Target, a DUF2267 domain-containing protein: MISDRHAPSQQSYGAAYEQMLEKVRYEGAYPTRERAEEAIRLVLAGLGRQVTGDERVDLARCLPVEAARVLTAQIPDTQPLTGWAFVKDLATRTGASLATTRWDTGSVFSAVAAYAGSDLITRILRQLPSGYALLFGRAELTTAA

Starting design, a 63-residue minibinder: SSEEMYKILALELIVWGVSPKDQEKALKKLKKILKKAERLGPGGAEQMRIEWLAVMDEAAALV

Computed backbone of the complex, before any changes:
């Protein structure tokens, strides 16, 4: 069990996850690490409710363990969301504006793509409903099969 | 590239359901924000984020 009365908590992160936090904070222009981490947790939880199968496993293996835990702790939704519905769902959960939520999604997805690589992102996009390509920074409105 | 980013912005406004006229206004503002961010360099990133969010919030309110 953990030696501290608190969980091993956000204060004791591995180097890989610290690098992810720094990347998201810098690239997303967040004023604090805390704000960047809120975005990471929100968006990865959302993605964990959507991505399934081999792509989910492969994605979890690419991410720092702390991020992978957020993703894999989720139960995938029975009804998948379009990219736009994904953003709206996250905005509803937090009470944040659509613009703020879209920014958070793009910032975190950019980091996810850097860890996963283009081929895995393409596999994920084929699995998901339309609209996620734009969220991953691809100028296309690819529809899922 | 700047061209790819402009395409992404245009598609985003379409996905949100922004009217063609309001798309044009928002794109014009977003392009100015990007040019300002280039002049300011890394130190302008937070200001760019704030201004970007304001433009997108305004556009969303018109839908």
């Amino acid at each position: 069990m953990i030696s501290d009365r608190h969980a091993p908590s956000q204060q004791s992160y591995g180097a890989a996850y610290e690098q992810m936090l720094e990347k998201v904070r810098y690239e997303g222009a967040y004023p604090t690490r805390e704000r960047a981490e809120e975005a990471i947790r929100l968006v990865l939880a959302g993605l964990g409710r959507q991505v399934t199968g081999d792509e989910r496993v492969d994605l979890a293996r690419c991410l720092p363990v702390e991020a992978a835990r957020v993703l894999t702790a989720q139960i995938p939704d029975t009804q998948p969301l379009t990219g736009w519905a994904f953003v709206k769902d996250l905005a509803t959960r937090t009470g944040a504006s659509l613009a703020t939520t879209r920014w958070d999604t793009g910032s975190v997805f950019s980091a996810v793509a850097a860890y996963a690589g283009s081929d895995l992102i393409t596999r994920i996009l084929r699995q998901l409903p339309s609209g996620y390509a734009l969220l991953f920074g691809r100028a296309e409105l690819t529809t899922a099969a | 590239s700047s061209e790819e980013m402009y395409k992404i912005l245009a598609l985003e406004l379409i996905v949100w359901g922004v009217s063609p006229k309001d798309q044009e206004k928002a794109l014009k503002k977003l392009k100015k924000i990007l040019k300002k961010a280039e002049r300011l360099g890394p130190g302008g990133a937070e200001q760019m984020r704030i201004e970007w969010l304001a433009v997108m919030d305004e556009a969303a309110a018109l839908v």

The site combined helical target residues, including W84, L98, A99, T100, R102, W103 and L134, with loop residues at A29 to P31, S97 and around A139. The binder's first helix lay against W84, R102, L134 and the A139 loop, while its third helix faced A29 to P31, S97, A99 and W103. All structures here were computed, so every effect on binding is a prediction and none was measured. Each candidate was made from the best design so far and compared with it.

The first candidate changed M to W at position 56, where the binder's methionine only grazed target A99. This was expected to reduce affinity greatly. The tryptophan settled against A99, but binder V15 lost target W84 and binder W16 lost A99, suggesting that extra bulk on the third helix disturbed the first.

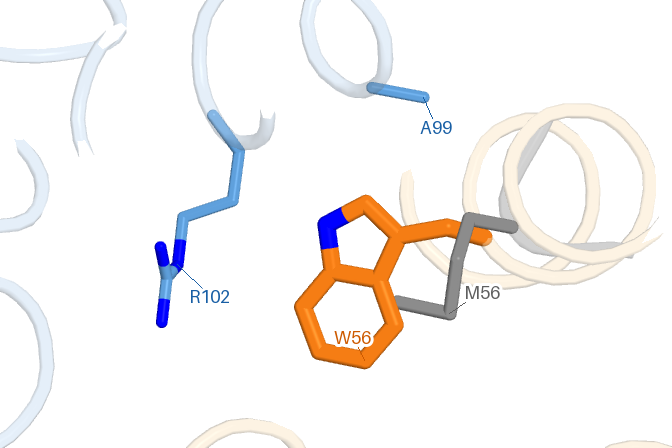
M to W at position 56, with the old side chain in gray, the new one in orange, and target A99 and R102 in blue. Only one of the repeated predictions is pictured each time, with dashes for its possible hydrogen bonds; the discussion ignores those that don't recur across predictions.

R to M at position 49 replaced an arginine that rested on target A29, Y30 and W103, near the like charge of target R35. The modelled interaction got much weaker. The binder could not be placed reliably, so any benefit from removing the charge was apparently outweighed by the loss of arginine's fit.

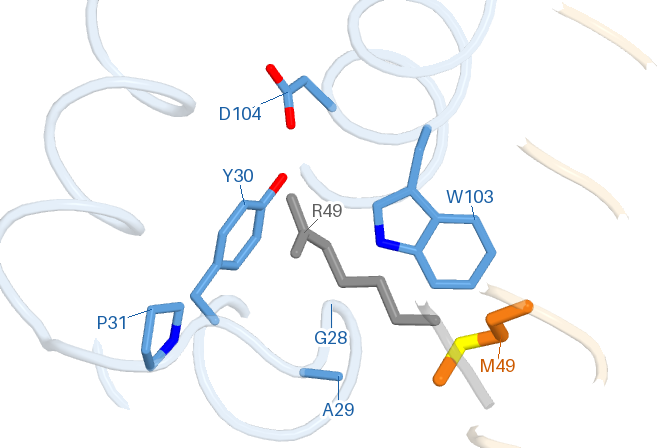
R to M at position 49, with target A29, Y30, P31 and W103.

D to E at position 57 lengthened an acidic side chain that hydrogen-bonded to target S97. The change was expected to reduce affinity. Glutamate kept that bond and added contact with target A99, so the contacts did not explain the loss.

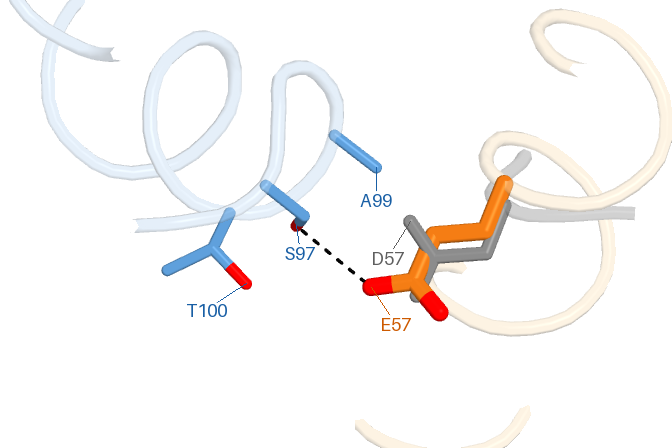
D to E at position 57, beside target S97, A99 and T100.

On the first helix, I to A at position 8 trimmed a side chain lying against target L134, G137 and A139. The modelled interaction stayed about as strong, and the change was not kept. Alanine only brushed L134 and A139, and binder L11 lost target A139 and E140, which suggested that this packing contributed little.

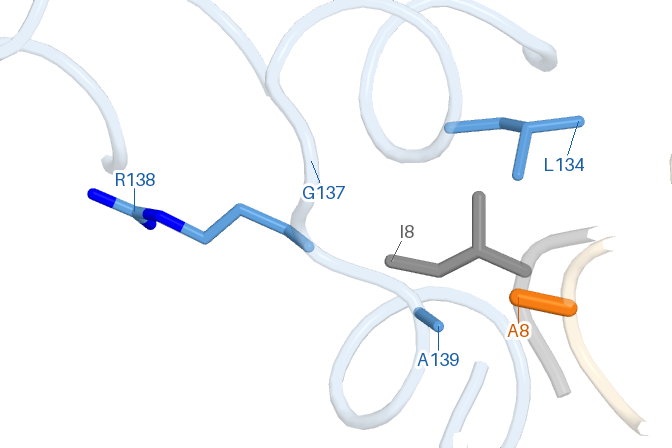
I to A at position 8, with target L134, G137 and A139.

E to R at position 12 reversed the charge of a residue that formed a salt bridge with target R102 and touched target L134. The modelled interaction became far weaker. No dependable binding arrangement emerged, plausibly because a positive side chain now faced the positive R102.

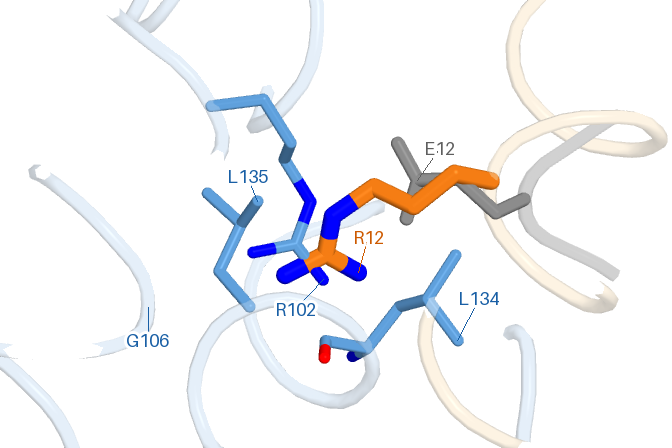
E to R at position 12, laid onto the earlier design's pose, with target R102 and L134.

L to K at position 53 altered a leucine that sat against target A99 and W103. It was expected to reduce affinity sharply. The binder's placement became uncertain, probably reflecting the cost of burying a charge against a methyl group and an aromatic ring.

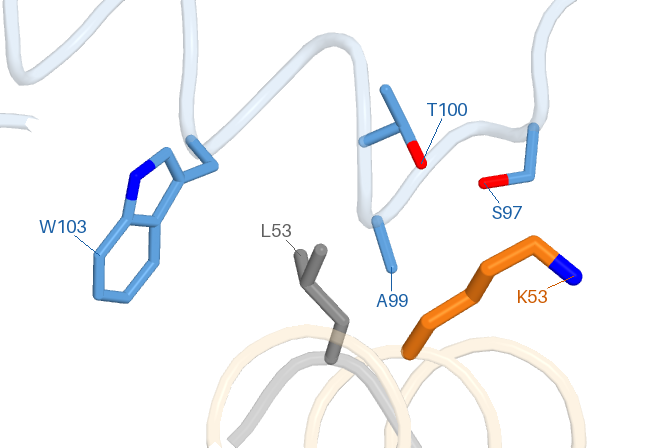
L to K at position 53, near target A99, T100 and W103.

R to L at position 49 put a branched hydrocarbon in place of the arginine contacting target A29, Y30 and W103. The modelled interaction weakened greatly. As with methionine, the complex was too uncertain to interpret, hinting that hydrophobicity alone could not replace arginine's reach and polar tip.

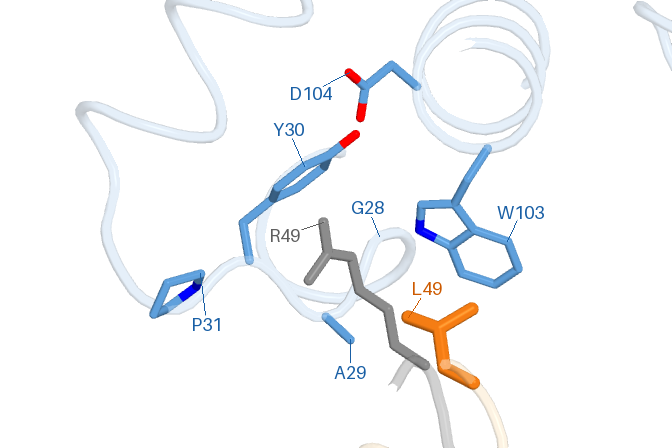
R to L at position 49, with target A29, Y30, P31 and W103.

E to Y at position 12 exchanged the glutamate paired with target R102, and touching target L134, for a neutral aromatic residue. This candidate was expected to have much lower affinity. It had no reliable placement. Tyrosine could not form the salt bridge, and its ring may also have been too large.

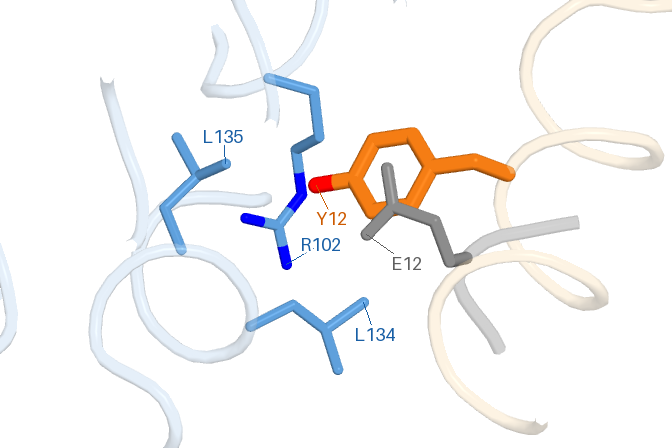
E to Y at position 12, beside target R102, L134 and L135.

L to I at position 53 moved the branch point of the side chain resting on target A99 and W103. The modelled interaction got much stronger, and this became the best design so far. Isoleucine kept both partners and also reached target T100. Binder R49 gave up target Y30 but gained a hydrogen bond to the backbone of target A29, while binder D57 came against A99. Branching nearer the backbone seemed to seat the third helix more snugly.

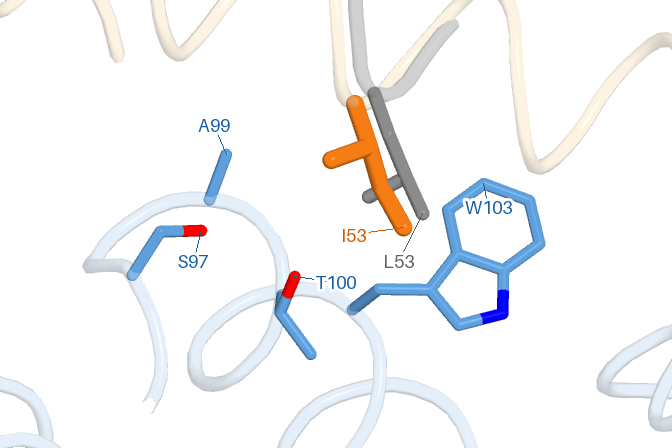
L to I at position 53, near target A99, T100 and W103.

With binder I53 in place, R to L at position 49 was tried again. The arginine now bonded to the backbone of target A29 and lay against A29 and target W103. The change was expected to reduce affinity severely. The binder again lacked a trustworthy position, consistent with leucine's side chain being unable to donate a hydrogen bond.

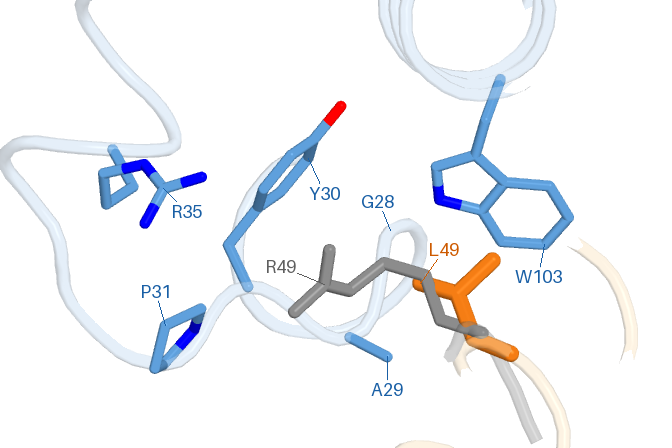
R to L at position 49, with target A29, R35 and W103.

E to D at position 12 shortened the acid that leaned on target R102 and formed a salt bridge with it. This was expected to enhance affinity, and it was carried forward. Aspartate preserved the bridge, perhaps at a lower cost because a shorter side chain has less freedom to lose on binding.

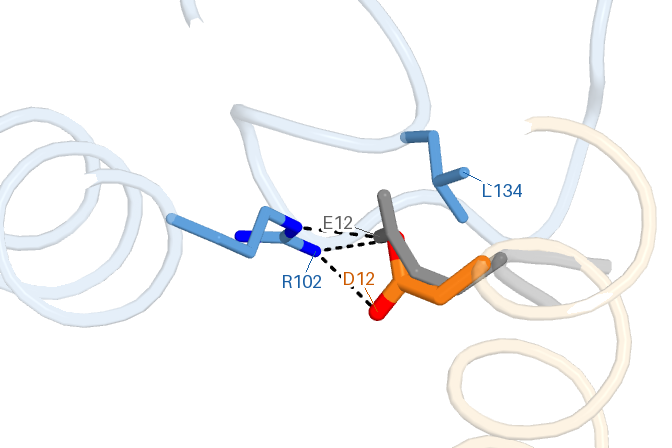
E to D at position 12, beside target R102 and L134.

I to F at position 53 introduced a ring where isoleucine met target A99, T100 and W103. The modelled interaction got far weaker. Phenylalanine touched the same residues, and new contacts appeared elsewhere, but binder E4 and K7 lost target A139 and binder I8 lost target L134. The ring may have shifted the binder by overfilling a spot suited to isoleucine.

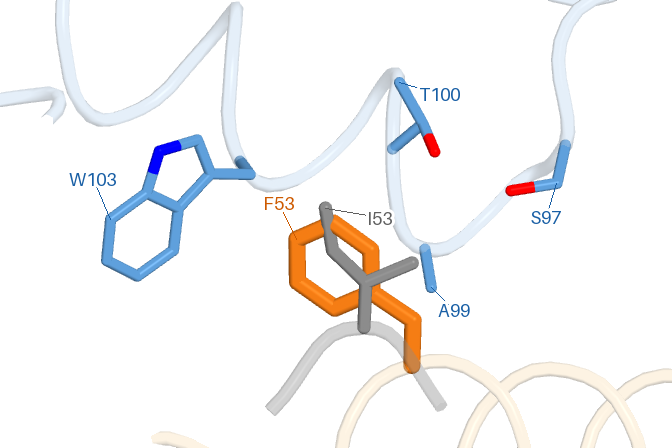
I to F at position 53, near target A99, T100 and W103.

L to V at position 11 shortened a side chain spanning target L134, A139, E140 and L141. The change was expected to reduce affinity. Valine retained only L134, apparently lacking the reach for the loop. Binder E4 and K7 also lost A139, and binder W16 lost target L98.

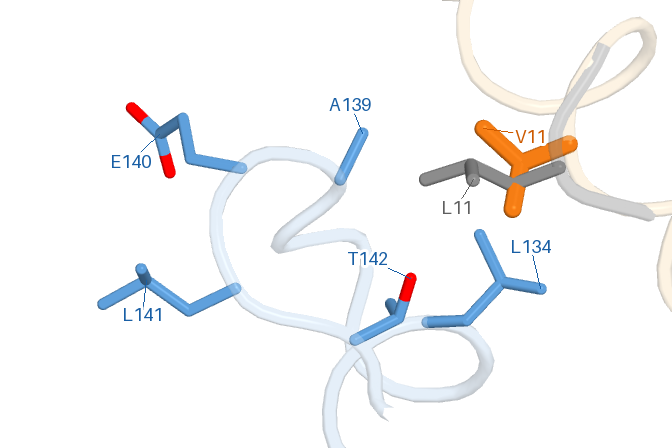
L to V at position 11, with target L134, A139, E140 and L141.

W to Y at position 16 swapped the aromatic residue nestled among target W84, L98, A99 and R102. The modelled interaction became much weaker. Tyrosine merely skimmed those residues, while binder W52 lost R102 and binder D57 no longer rested on A99. The smaller ring probably could not fill the space that tryptophan had occupied.

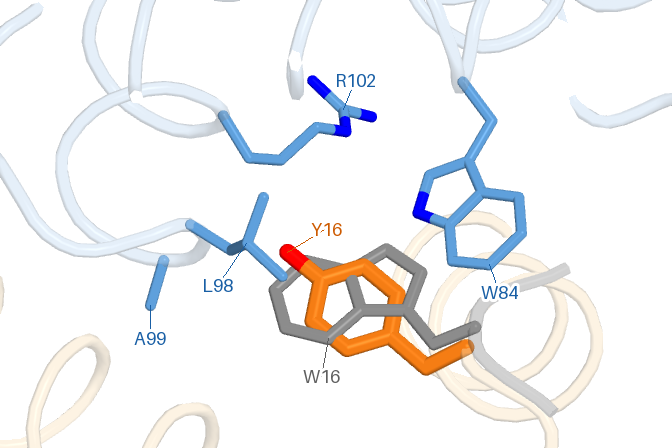
W to Y at position 16, among target W84, L98, A99 and R102.

D to H at position 57 replaced an aspartate that hydrogen-bonded to target S97 and the backbone of target A99, while also resting on A99. Affinity was expected to stay about the same, and aspartate was retained. Histidine made only glancing contact with these residues, so the contacts did not explain why it was tolerated when glutamate had not been.

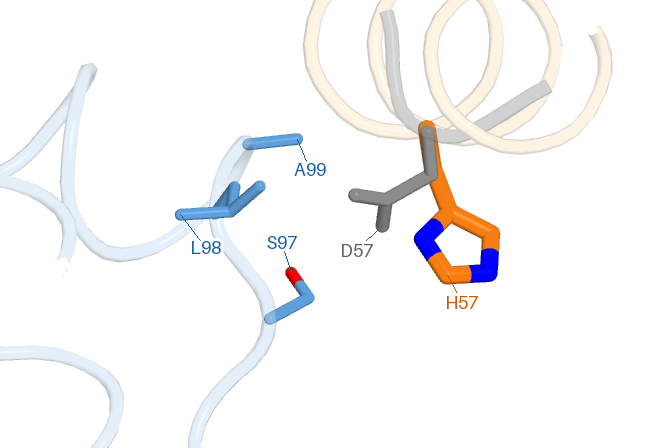
D to H at position 57, beside target S97, L98 and A99.

W to V at position 52 removed a large ring that lay against target A99, R102 and W103. The modelled interaction got stronger, making this the best design so far. Valine touched only W103, which binder M5 now reached too, while binder E4 and K7 lost target A139 and binder L11 lost target E140. The smaller residue may have let the helices settle more comfortably around W103.

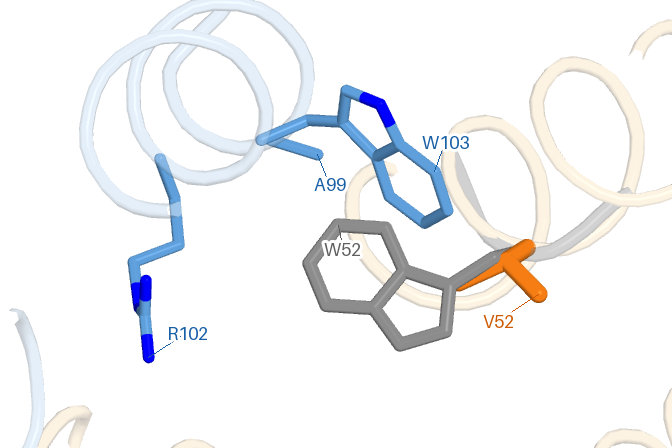
W to V at position 52, with target A99, R102 and W103.

E to M at position 46 took the charge off a residue touching target P31. The modelled interaction was essentially unchanged, and glutamate stayed. Methionine made the same contact, suggesting that charge mattered little there.

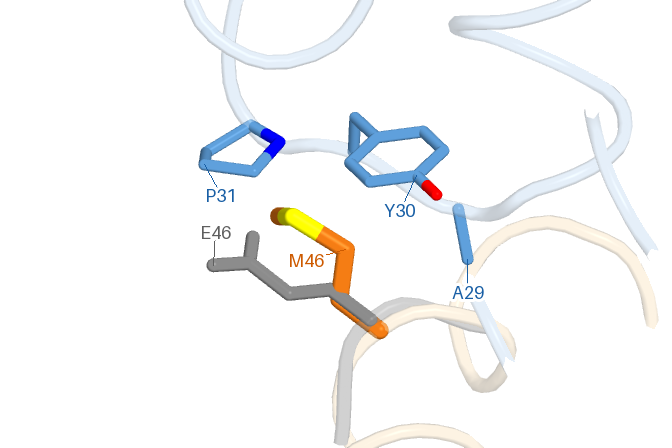
E to M at position 46, near target A29, Y30 and P31.

R to W at position 49 substituted an aromatic side chain for the arginine that bonded to the backbone of target A29 and lay along target W103. This was expected to reduce affinity greatly. Tryptophan kept only W103, and binder L11, E46 and M48 lost target L141, P31 and W103, respectively. The missing hydrogen bond and the rigid bulk probably both contributed.

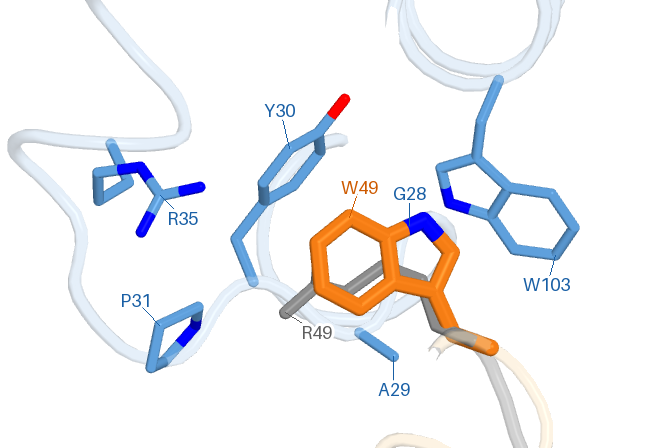
R to W at position 49, with target A29, P31, R35 and W103.

V to M at position 15 lengthened a side chain resting on target W84. Expected affinity was about the same, and the change was not kept. Methionine left W84 and only grazed target L134, implying that the valine's contact was not a major support.

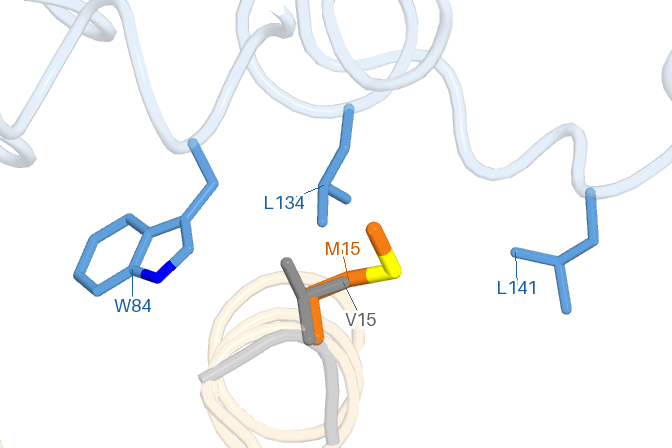
V to M at position 15, beside target W84, L134 and L141.

The best design overall had this sequence: SSEEMYKILALDLIVWGVSPKDQEKALKKLKKILKKAERLGPGGAEQMRIEVIAVMDEAAALV

It carried L to I at position 53, E to D at position 12 and W to V at position 52. Its interface was predicted with confidence, and its modelled interaction was much stronger than that of the starting design.

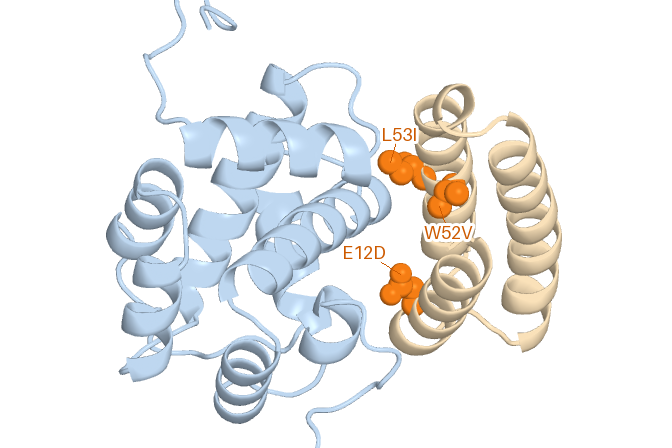
The whole final complex, with the target in pale blue, the binder in pale orange and the side chains that differ from the start as orange spheres.

On the binder's first helix, the predictions favored a short acid at position 12 to pair with target R102, tryptophan at 16 to fill the space by target W84, A99 and R102, and leucine at 11 to reach from target L134 to the neighboring loop. On the third helix, they favored isoleucine at 53 against target A99, T100 and W103, a compact valine at 52, and arginine at 49 to lie along W103 and bond to the backbone of target A29, despite the nearby target R35. Binder positions 8, 15 and 46 each tolerated the substitution tried, while 57 accepted histidine but fared worse with glutamate.

The predictions argued against large aromatic residues at binder positions 49, 52, 53 and 56, lysine at 53, nonpolar replacements at 49, loss of the acid at 12, and smaller side chains at 11 and 16.